# Fitting a minibinder to a creatinase N-terminal domain-containing protein

How can one small protein satisfy a strand edge's backbone hydrogen bonds, cover the greasy side chains nearby, and accommodate charges of both signs? That is the problem posed by this site on a creatinase N-terminal domain-containing protein from unclassified Alphaproteobacteria. All structures and binding outcomes here are computed, not measured.

Target sequence: MCEVGHNRALVVFSGQTDLWWLRFLKRDFRHCFVVICSQDRWVVIDPMLHFWEVSIPDVSAESDLAGWFTGQGLKVVETEIISPARRCYPPIFLSCVEVVKRILGVHRPFIITPAQLYRYLQKN

Starting 71-residue binder: QLRVRLSADGSDRKKIIEALERAIKEAKESPEPGEITVVFHPDGDGVEVYADGADPDDLDVALEVVKKYLQ

This is the structural model for those sequences.
């Protein structure tokens, strides 16, 4: 659940995309986004092509959002955010995977697709 | 529910943060808090805020998340 003092996150994977070339990716792994706990709220960070969406759903911090997303047919991984170090790279031309990797502190340059990220997070 | 959309071009993150701070100030000054939808788009701002029934304090949470994780 959303606990004070922990850097807990949910990474959610979706097959939904408006970009026709992403339909060549695996059906469930065409997009990804992250849900974090901040100040006793679930906060969704959803990186889209032209904008990032930050949202706070009207649910309690004790709600089972992972179960809710799984019930919608989405793949979900629970993980922890590595404490952010000072960043040195510019935030330009970022795919959804790259945005999520940077939020989590995952520094693995060969993880490029949502399916690769899912497999990596499942092992770690 | 609160939803904030930020331009992904990233070239002017400070301007995006300032626009979000303005949107939050305007939303909190509304006589009907939690019901206001504020939309800024964008020849320069690149921020849209949608707050339907949201707790006004959620706006501060969203701003802190943007500052911490999206620079």
């Amino acid at each position: 659940m959303c606990e004070v003092g922990h850097n807990r996150a949910l990474v959610v994977f979706s097959g939904q995309t408006d970009l026709w070339w992403l339909r060549f990716l695996k059906r469930d792994f065409r997009h990804c986004f992250v849900v974090i706990c901040s100040q006793d709220r679930w906060v969704v960070i959803d990186p889209m092509l032209h904008f990032w969406e930050v949202s706070i759903p009207d649910v309690s911090a004790e709600s089972d959002l992972a179960g809710w997303f799984t019930g919608q047919g989405l793949k979900v991984v629970e993980t922890e955010i590595i404490s952010p170090a000072r960043r040195c790279y510019p935030p330009i031309f970022l795919s959804c995977v790259e945005v999520v990797k940077r939020i989590l502190g995952v520094h693995r340059p060969f993880i490029i697709t949502p399916a690769q990220l899912y497999r990596y997070l499942q092992k770690n | 529910q609160l939803r904030v959309r930020l331009s992904a071009d990233g070239s002017d993150r400070k301007k995006i943060i300032e626009a979000l701070e303005r949107a939050i100030k305007e939303a909190k000054e509304s006589p009907e808090p939690g019901e206001i939808t504020v939309v800024f788009h964008p020849d320069g701002d690149g921020v849209e805020v949608y707050a339907d029934g949201a707790d006004p304090d959620d706006l501060d949470v969203a701003l802190e998340v943007v500052k911490k994780y999206l620079q």

The binder's first strand and following loop pair with the backbone of target His50, Trp52, Val54 and Ile56. Its second helix covers target Ile36, Val43, Ile45 and Ile103, and salt bridges reach target Arg41 and Glu53.

Each variant is compared with the parent sequence, the best design so far. Residues belong to the binder unless marked as the target's.

## p.Asp9Tyr + p.Leu70Tyr

Loop residue Asp9 has no steady partner, while Leu70, on the second helix, rests against target Trp52. What do two tyrosines do?

Result: The variant is predicted to bind better and becomes the parent sequence. Tyr70 still meets target Trp52, Tyr9 finds no lasting contact, and Leu2 loses its packing against target Ile56. Pairing aromatic rings may help, but neither mutation is tested alone.

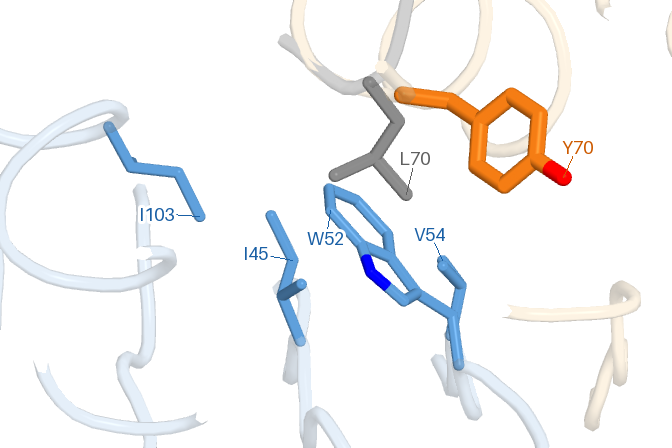
Position 70 in p.Leu70Tyr, old side chain gray and new orange, with target Ile45, Trp52, Val54 and Ile103 in blue. In every panel, a dashed line is a polar contact in that particular model; the text goes by what most predictions agree on, which may be fewer bonds.

## p.Arg3His + p.Tyr69Val

Strand residue Arg3 lies against target Ser55, and helical Tyr69 contacts target Ile36, Ile45, Trp52 and Ile103. How do smaller side chains fare?

Result: This is expected to be a far weaker binder. No reliable bound arrangement emerges, so its contacts cannot be read. Valine may be too short to fill the tyrosine's hydrophobic patch.

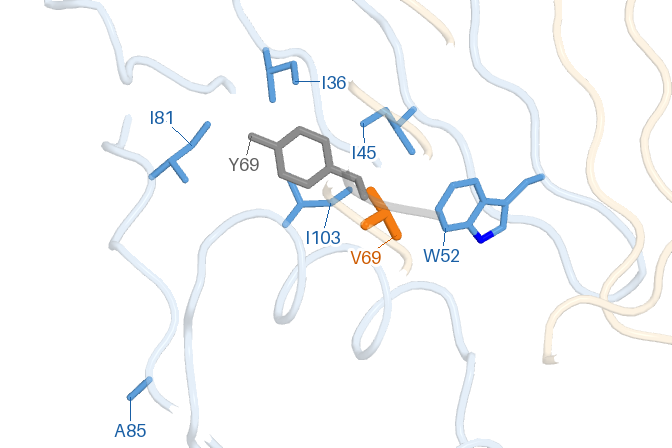
The p.Tyr69Val site with target Ile36, Ile45, Trp52 and Ile103.

## p.Ser7Pro + p.Glu64Asp

Ser7, on the first strand, grazes target His50 and Phe51, while helical Glu64 hydrogen-bonds to target Ser38 and Gln39. What follows from a proline and a shorter acid?

Result: The pair is predicted to be beneficial and is carried forward. Pro7 remains a glancing contact, and Asp64 bonds only to target Gln39. Tyr9 now hydrogen-bonds to target His50 and lies against target His50 and Ile92, perhaps because proline restrains the adjoining loop.

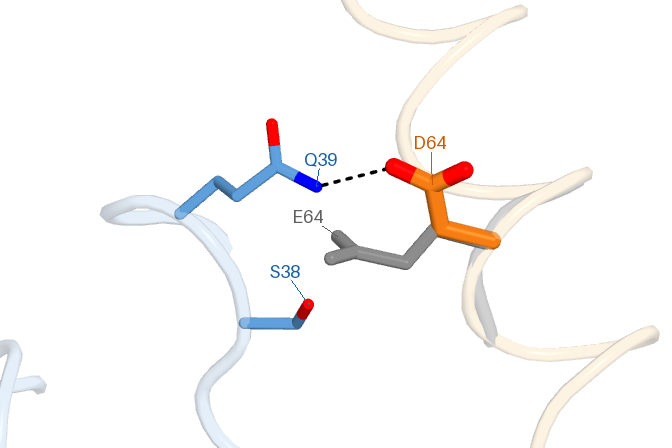
The p.Glu64Asp site with target Ser38 and Gln39.

## p.Tyr9Leu + p.Tyr69Leu

In the parent sequence, Tyr9 engages target His50, Ile92 and Phe93, and Tyr69 meets target Ile36, Ile45 and Ile103. Can leucines take their places?

Result: The variant is inferior by the score. Leu9 keeps only target Phe93, and Leu69 trades target Ile36 for target Trp52. Also lost are Gly10's backbone hydrogen bond to target Pro91, Asp64's bond to target Gln39 and Tyr70's contact with target Trp52. Hydrophobicity alone seems insufficient at one or both sites.

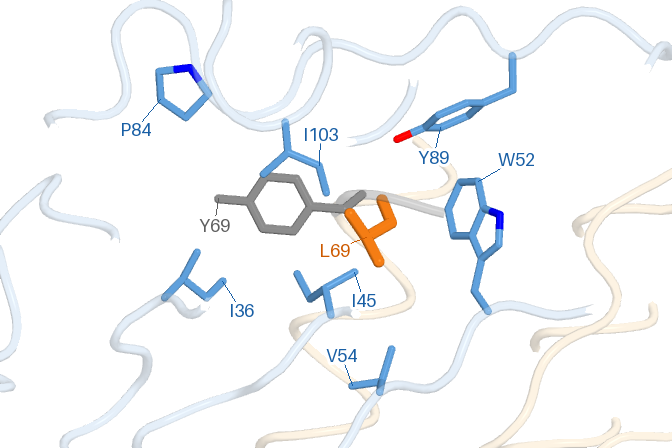
The p.Tyr69Leu site with target Ile36, Ile45, Trp52 and Ile103.

## p.Tyr9Arg + p.Tyr70Asp

Tyr9 sits among target His50, Ile92 and Phe93, and Tyr70 against target Trp52. What if both become charged?

Result: Binding is predicted to be far worse. Neither new residue holds a contact, Gly10 releases target Pro91, and Val66 leaves target Val54. These largely nonpolar surfaces probably cannot repay the cost of stripping water from a charge.

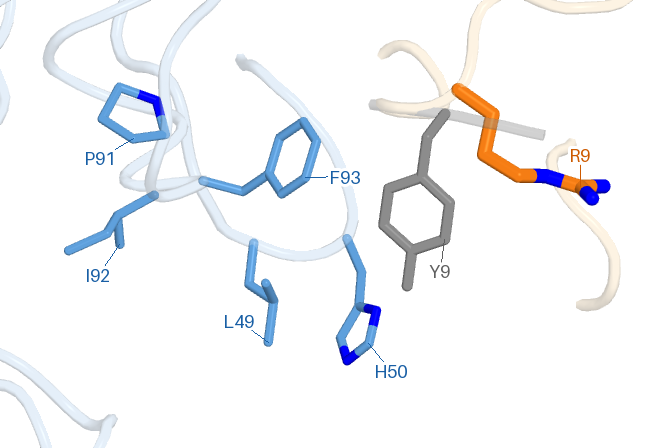
The p.Tyr9Arg site with target His50, Pro91, Ile92 and Phe93.

## p.Arg3His + p.Asp57Glu

Arg3 contacts target Ser55, and Asp57, early in the second helix, only brushes target Arg41. What happens when histidine accompanies a longer acid?

Result: The combination is predicted to be neutral, so the parent sequence stays. His3 keeps the contact, and Glu57 forms a salt bridge with target Arg41 without net benefit. Histidine's apparent tolerance here suggests that p.Tyr69Val drove the earlier large loss.

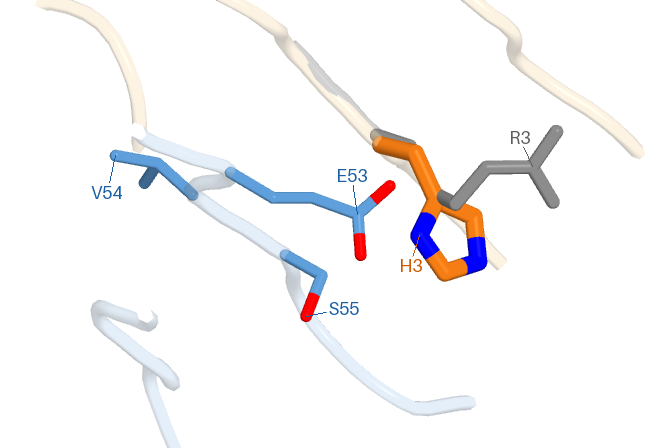
The p.Arg3His site with target Glu53, Val54 and Ser55.

## p.Asp57Ser + p.Asp58Asn + p.Tyr70Phe

Asp57 skims target Arg41, while Asp58 forms a salt bridge with it and touches target Ile56. Tyr70 meets target Trp52. What does removing two charges and a phenolic hydroxyl do?

Result: A weaker binder is expected. Ser57 and Asn58 both hydrogen-bond to target Arg41, and Phe70 keeps its partner, but Val66 loses target Val54. Neutral hydrogen bonds may not replace the salt bridge, although the missing hydroxyl could also matter.

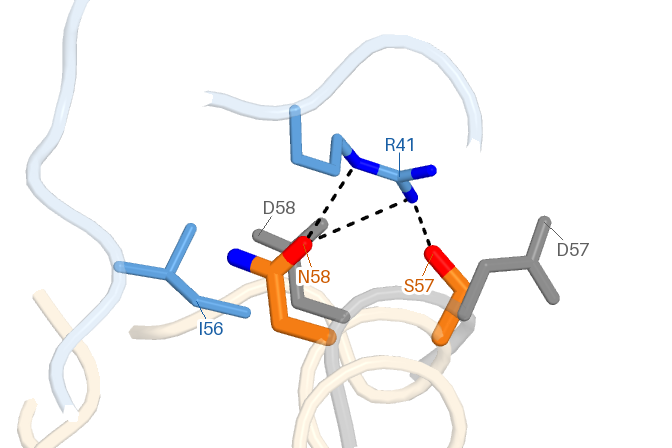
The p.Asp58Asn + p.Asp57Ser sites with target Arg41 and Ile56.

## p.Leu6Phe + p.Ser11Asn

Leu6 pairs through its backbone with target Trp52, and loop residue Ser11 just reaches target Pro91. How are larger side chains received?

Result: Together they are predicted to be deleterious. Phe6 keeps the pairing and adds contact with target Trp52 and Val54, but Asn11 has no steady partner and Gly10 loses its bond to target Pro91. Disturbing the loop may outweigh the added packing.

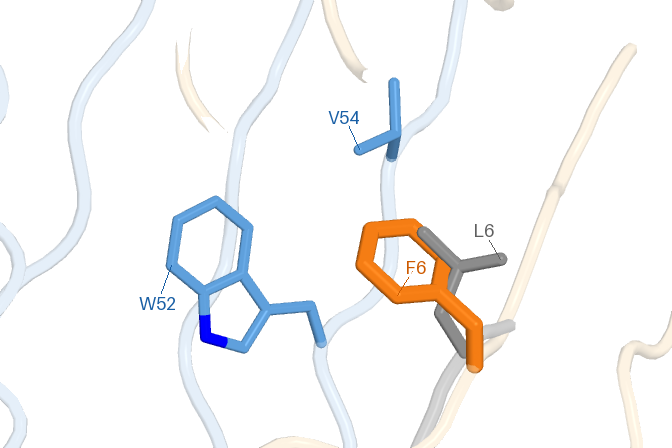
The p.Leu6Phe site with target Trp52 and Val54.

## p.Asp58Leu + p.Val61Gly

Asp58 pairs with the charge of target Arg41. One helical turn along, Val61 nestles among target Ser38, Gln39, Arg41 and Ile56. What do leucine and glycine offer?

Result: This variant is predicted to bind worse. Leu58 touches target Arg41 and Ile56 without a salt bridge, and Gly61 only grazes target Gln39. Asp55's bridge to target Arg41 and Val66's contact with target Val54 also disappear. Lost charge pairing, lost packing and glycine's flexibility are all plausible causes.

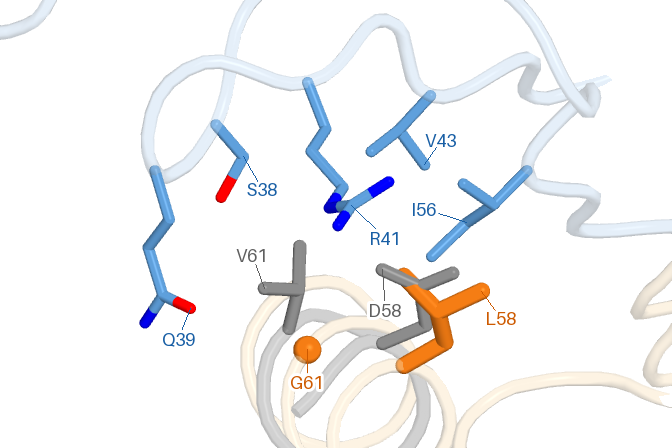
The p.Val61Gly + p.Asp58Leu sites with target Ser38, Gln39, Arg41 and Ile56.

## p.Val61Met + p.Tyr70Leu

Val61 occupies the niche by target Gln39 and Ile56, and Tyr70 leans on target Trp52. What if the first grows and the second reverts to leucine?

Result: By the score, the variant is inferior. Met61 additionally reaches target Val43 and Leu70 keeps its partner, yet Asp55, Asp64 and Val66 lose theirs. The helix may be seated differently, through either mutation.

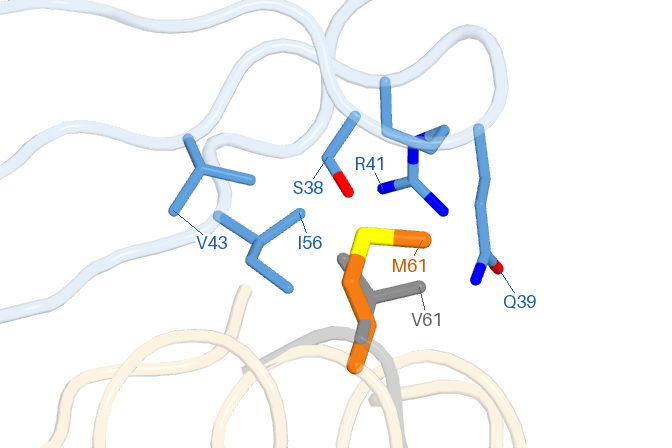
The p.Val61Met site with target Gln39, Arg41, Val43 and Ile56.

## p.Val61Leu + p.Tyr69Phe

Val61 borders target Gln39 and Ile56, while Tyr69 covers target Ile36, Ile45 and Ile103. Do two conservative mutations make a difference?

Result: They are predicted to be deleterious. Leu61 adds target Val43, and Phe69 shifts to target Trp52, Val99, Arg102 and Ile103. The first strand gains contacts, but the Tyr9 and Gly10 loop loses target Pro91, Ile92 and Phe93. The binder appears to resettle at that loop's expense.

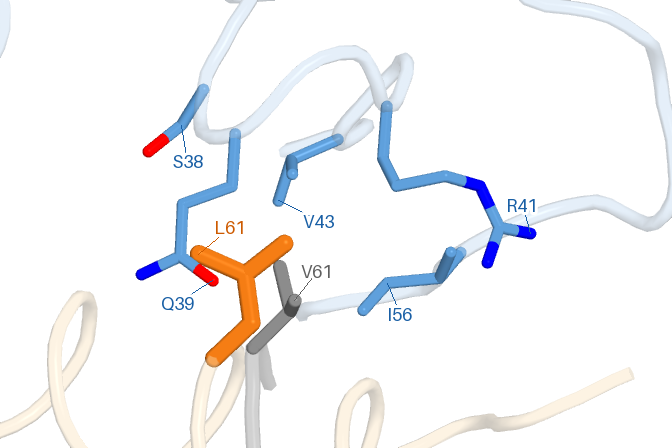
The p.Val61Leu site with target Gln39, Arg41, Val43 and Ile56.

## p.Ala62Pro + p.Asp64Asn

Within the second helix, Ala62 lightly touches target Ile56 and Asp64 hydrogen-bonds to target Gln39. How do proline and an amide behave here?

Result: The variant is expected to be a much weaker binder. Neither new residue keeps a contact, and Tyr9, Gly10 and Asp55 all lose interactions. Proline lacks the backbone NH needed in mid-helix, so distortion is a likely cause.

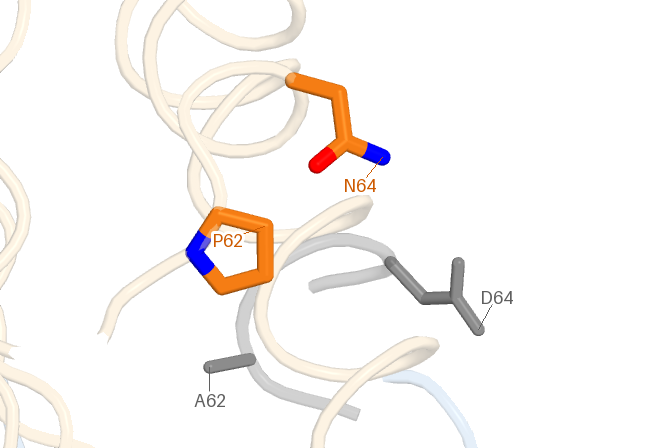
The p.Asp64Asn + p.Ala62Pro sites, with the old binder overlaid on the new pose and no target residue near enough to draw.

## p.Ile16Ala + p.Ala51Pro + p.Lys68Glu

Ile16, in the first helix, and Ala51, in a loop, have no steady target partners. Lys68, on the second helix, brushes target Ala85. What comes of two off-interface mutations and a charge reversal?

Result: The variant is superior by the score and becomes the parent sequence. Glu68 makes a hydrogen bond involving backbone with target Arg87, while Ala16 and Pro51 stay off the interface. Gln1, Arg3 and Arg13 gain packing against target Pro57, Glu53 and Tyr89 respectively, though Asp55 loses its salt bridge. An acid may suit the arginine's neighborhood better than lysine, but the credit cannot be separated.

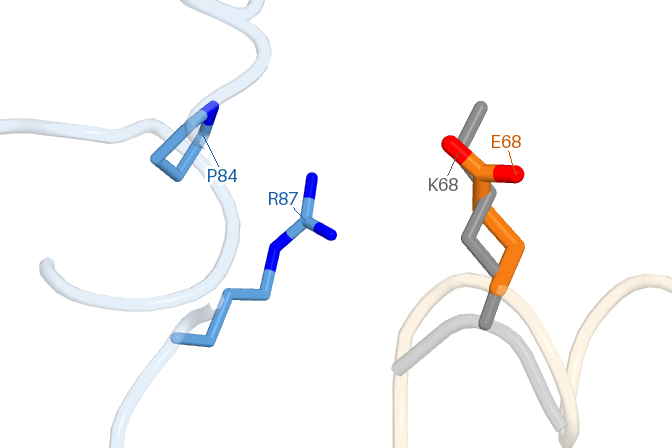
The p.Lys68Glu site with target Pro84 and Arg87.

## p.Ser11Lys + p.Ile36Leu

The binder's loop residues Ser11 and Ile36 make no lasting target contact. Does changing them matter?

Result: The pair is predicted to be neutral and is not kept. Lys11 merely skims target Pro91 and Leu36 finds no partner, which is consistent with little effect.

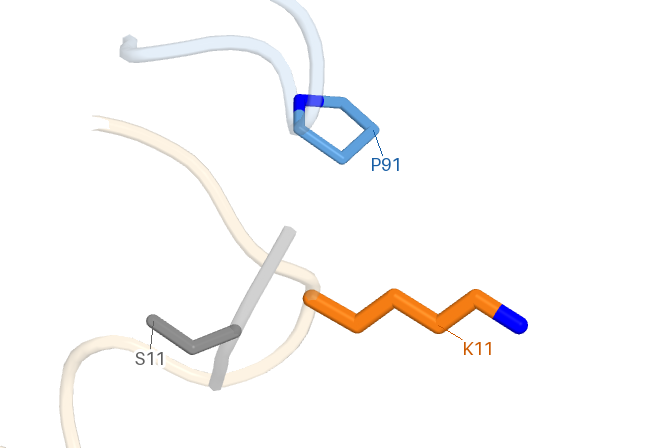
The p.Ser11Lys site with target Pro91.

## p.Gln1Glu + p.Glu68Arg + p.Tyr69Leu

Terminal Gln1 touches target Pro57, and Glu68 bonds to target Arg87. Tyr69 now contacts target Ile36, Ile45, Ile81, Arg87 and Ile103 and hydrogen-bonds to target Tyr89. What do altered charges and a leucine bring?

Result: Worse binding is predicted. Glu1 adds target Ser55, but Arg68 only grazes target Ile36 and Ser38. Leu69 bonds to target Tyr89 through its backbone yet covers just target Ile45 and Ile103, and Gly10 loses target Pro91. As before, leucine may underfill the patch, though the charges could contribute.

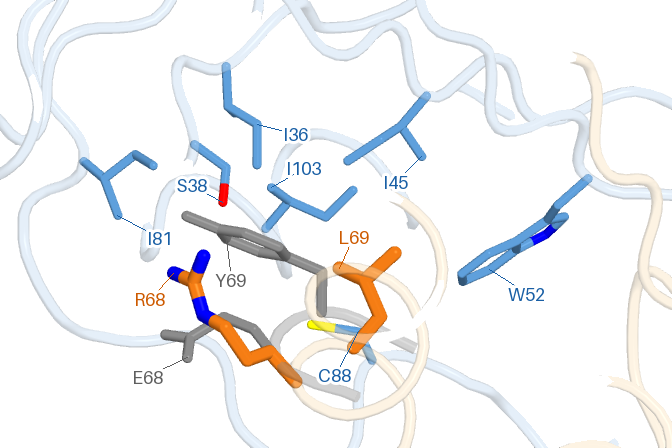
The p.Tyr69Leu + p.Glu68Arg sites with target Ile36, Ser38, Ile45, Ile81 and Ile103.

## p.Gly10Ala + p.Ala23Leu + p.Val39Glu

Gly10 shares a backbone hydrogen bond with target Pro91. Ala23, in the first helix, and Val39, in the second strand, lack steady target contacts. What happens when all three grow?

Result: The variant is predicted to bind about as well, and the parent sequence stands. None of the new residues holds the target, and Tyr9 lets go of target His50. The contacts do not explain why these losses are tolerated.

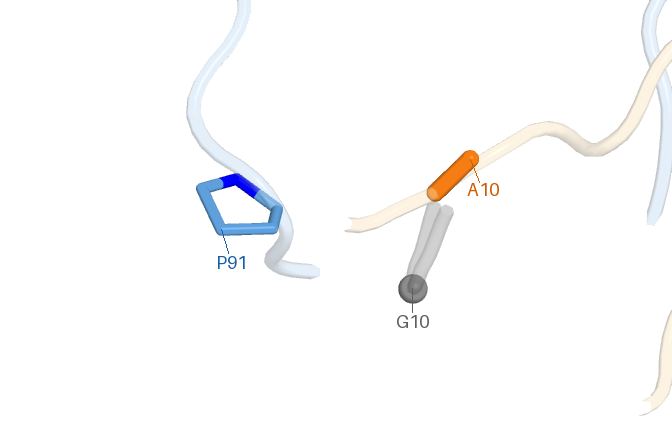
The p.Gly10Ala site with target Pro91.

## The resulting design

The best design carries p.Ser7Pro + p.Asp9Tyr + p.Ile16Ala + p.Ala51Pro + p.Glu64Asp + p.Lys68Glu + p.Leu70Tyr. It is predicted to bind far better than the start, with a confidently modelled interface.

Final sequence: QLRVRLPAYGSDRKKAIEALERAIKEAKESPEPGEITVVFHPDGDGVEVYPDGADPDDLDVALDVVKEYYQ

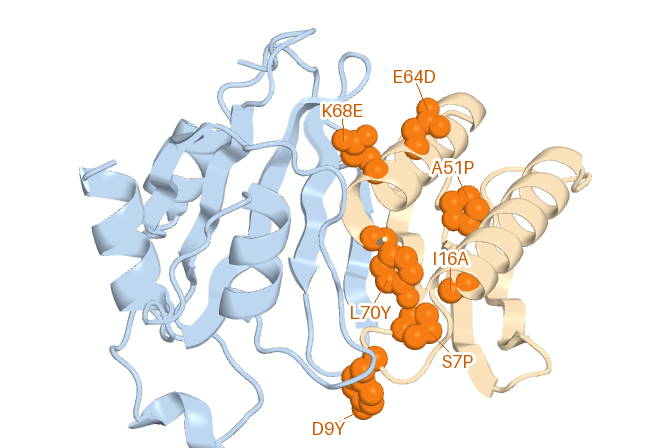
The final complex, with the target pale blue, the binder pale orange and side chains that differ from the start as orange spheres.

## What this target wants

The predictions favor a binder whose Leu2, Val4, Leu6 and Ala8 pair with the target's backbone, while Arg3 and Arg5 meet target Glu53. They also favor tyrosines: Tyr69 in the patch around target Ile36, Ile45 and Ile103, Tyr70 against target Trp52, and Tyr9 by target Ile92 and Phe93. Along the helix, they prefer an acid at 58 for target Arg41, a compact valine at 61, and hydrogen bonds from Asp64 and Glu68 to target Gln39 and Arg87.

Because mutations come in groups, these preferences are inferences. With that caution, the predictions argue against aliphatic replacements for the tyrosines, charges at 9 and 70, shrinking or enlarging Val61, and proline inside the second helix.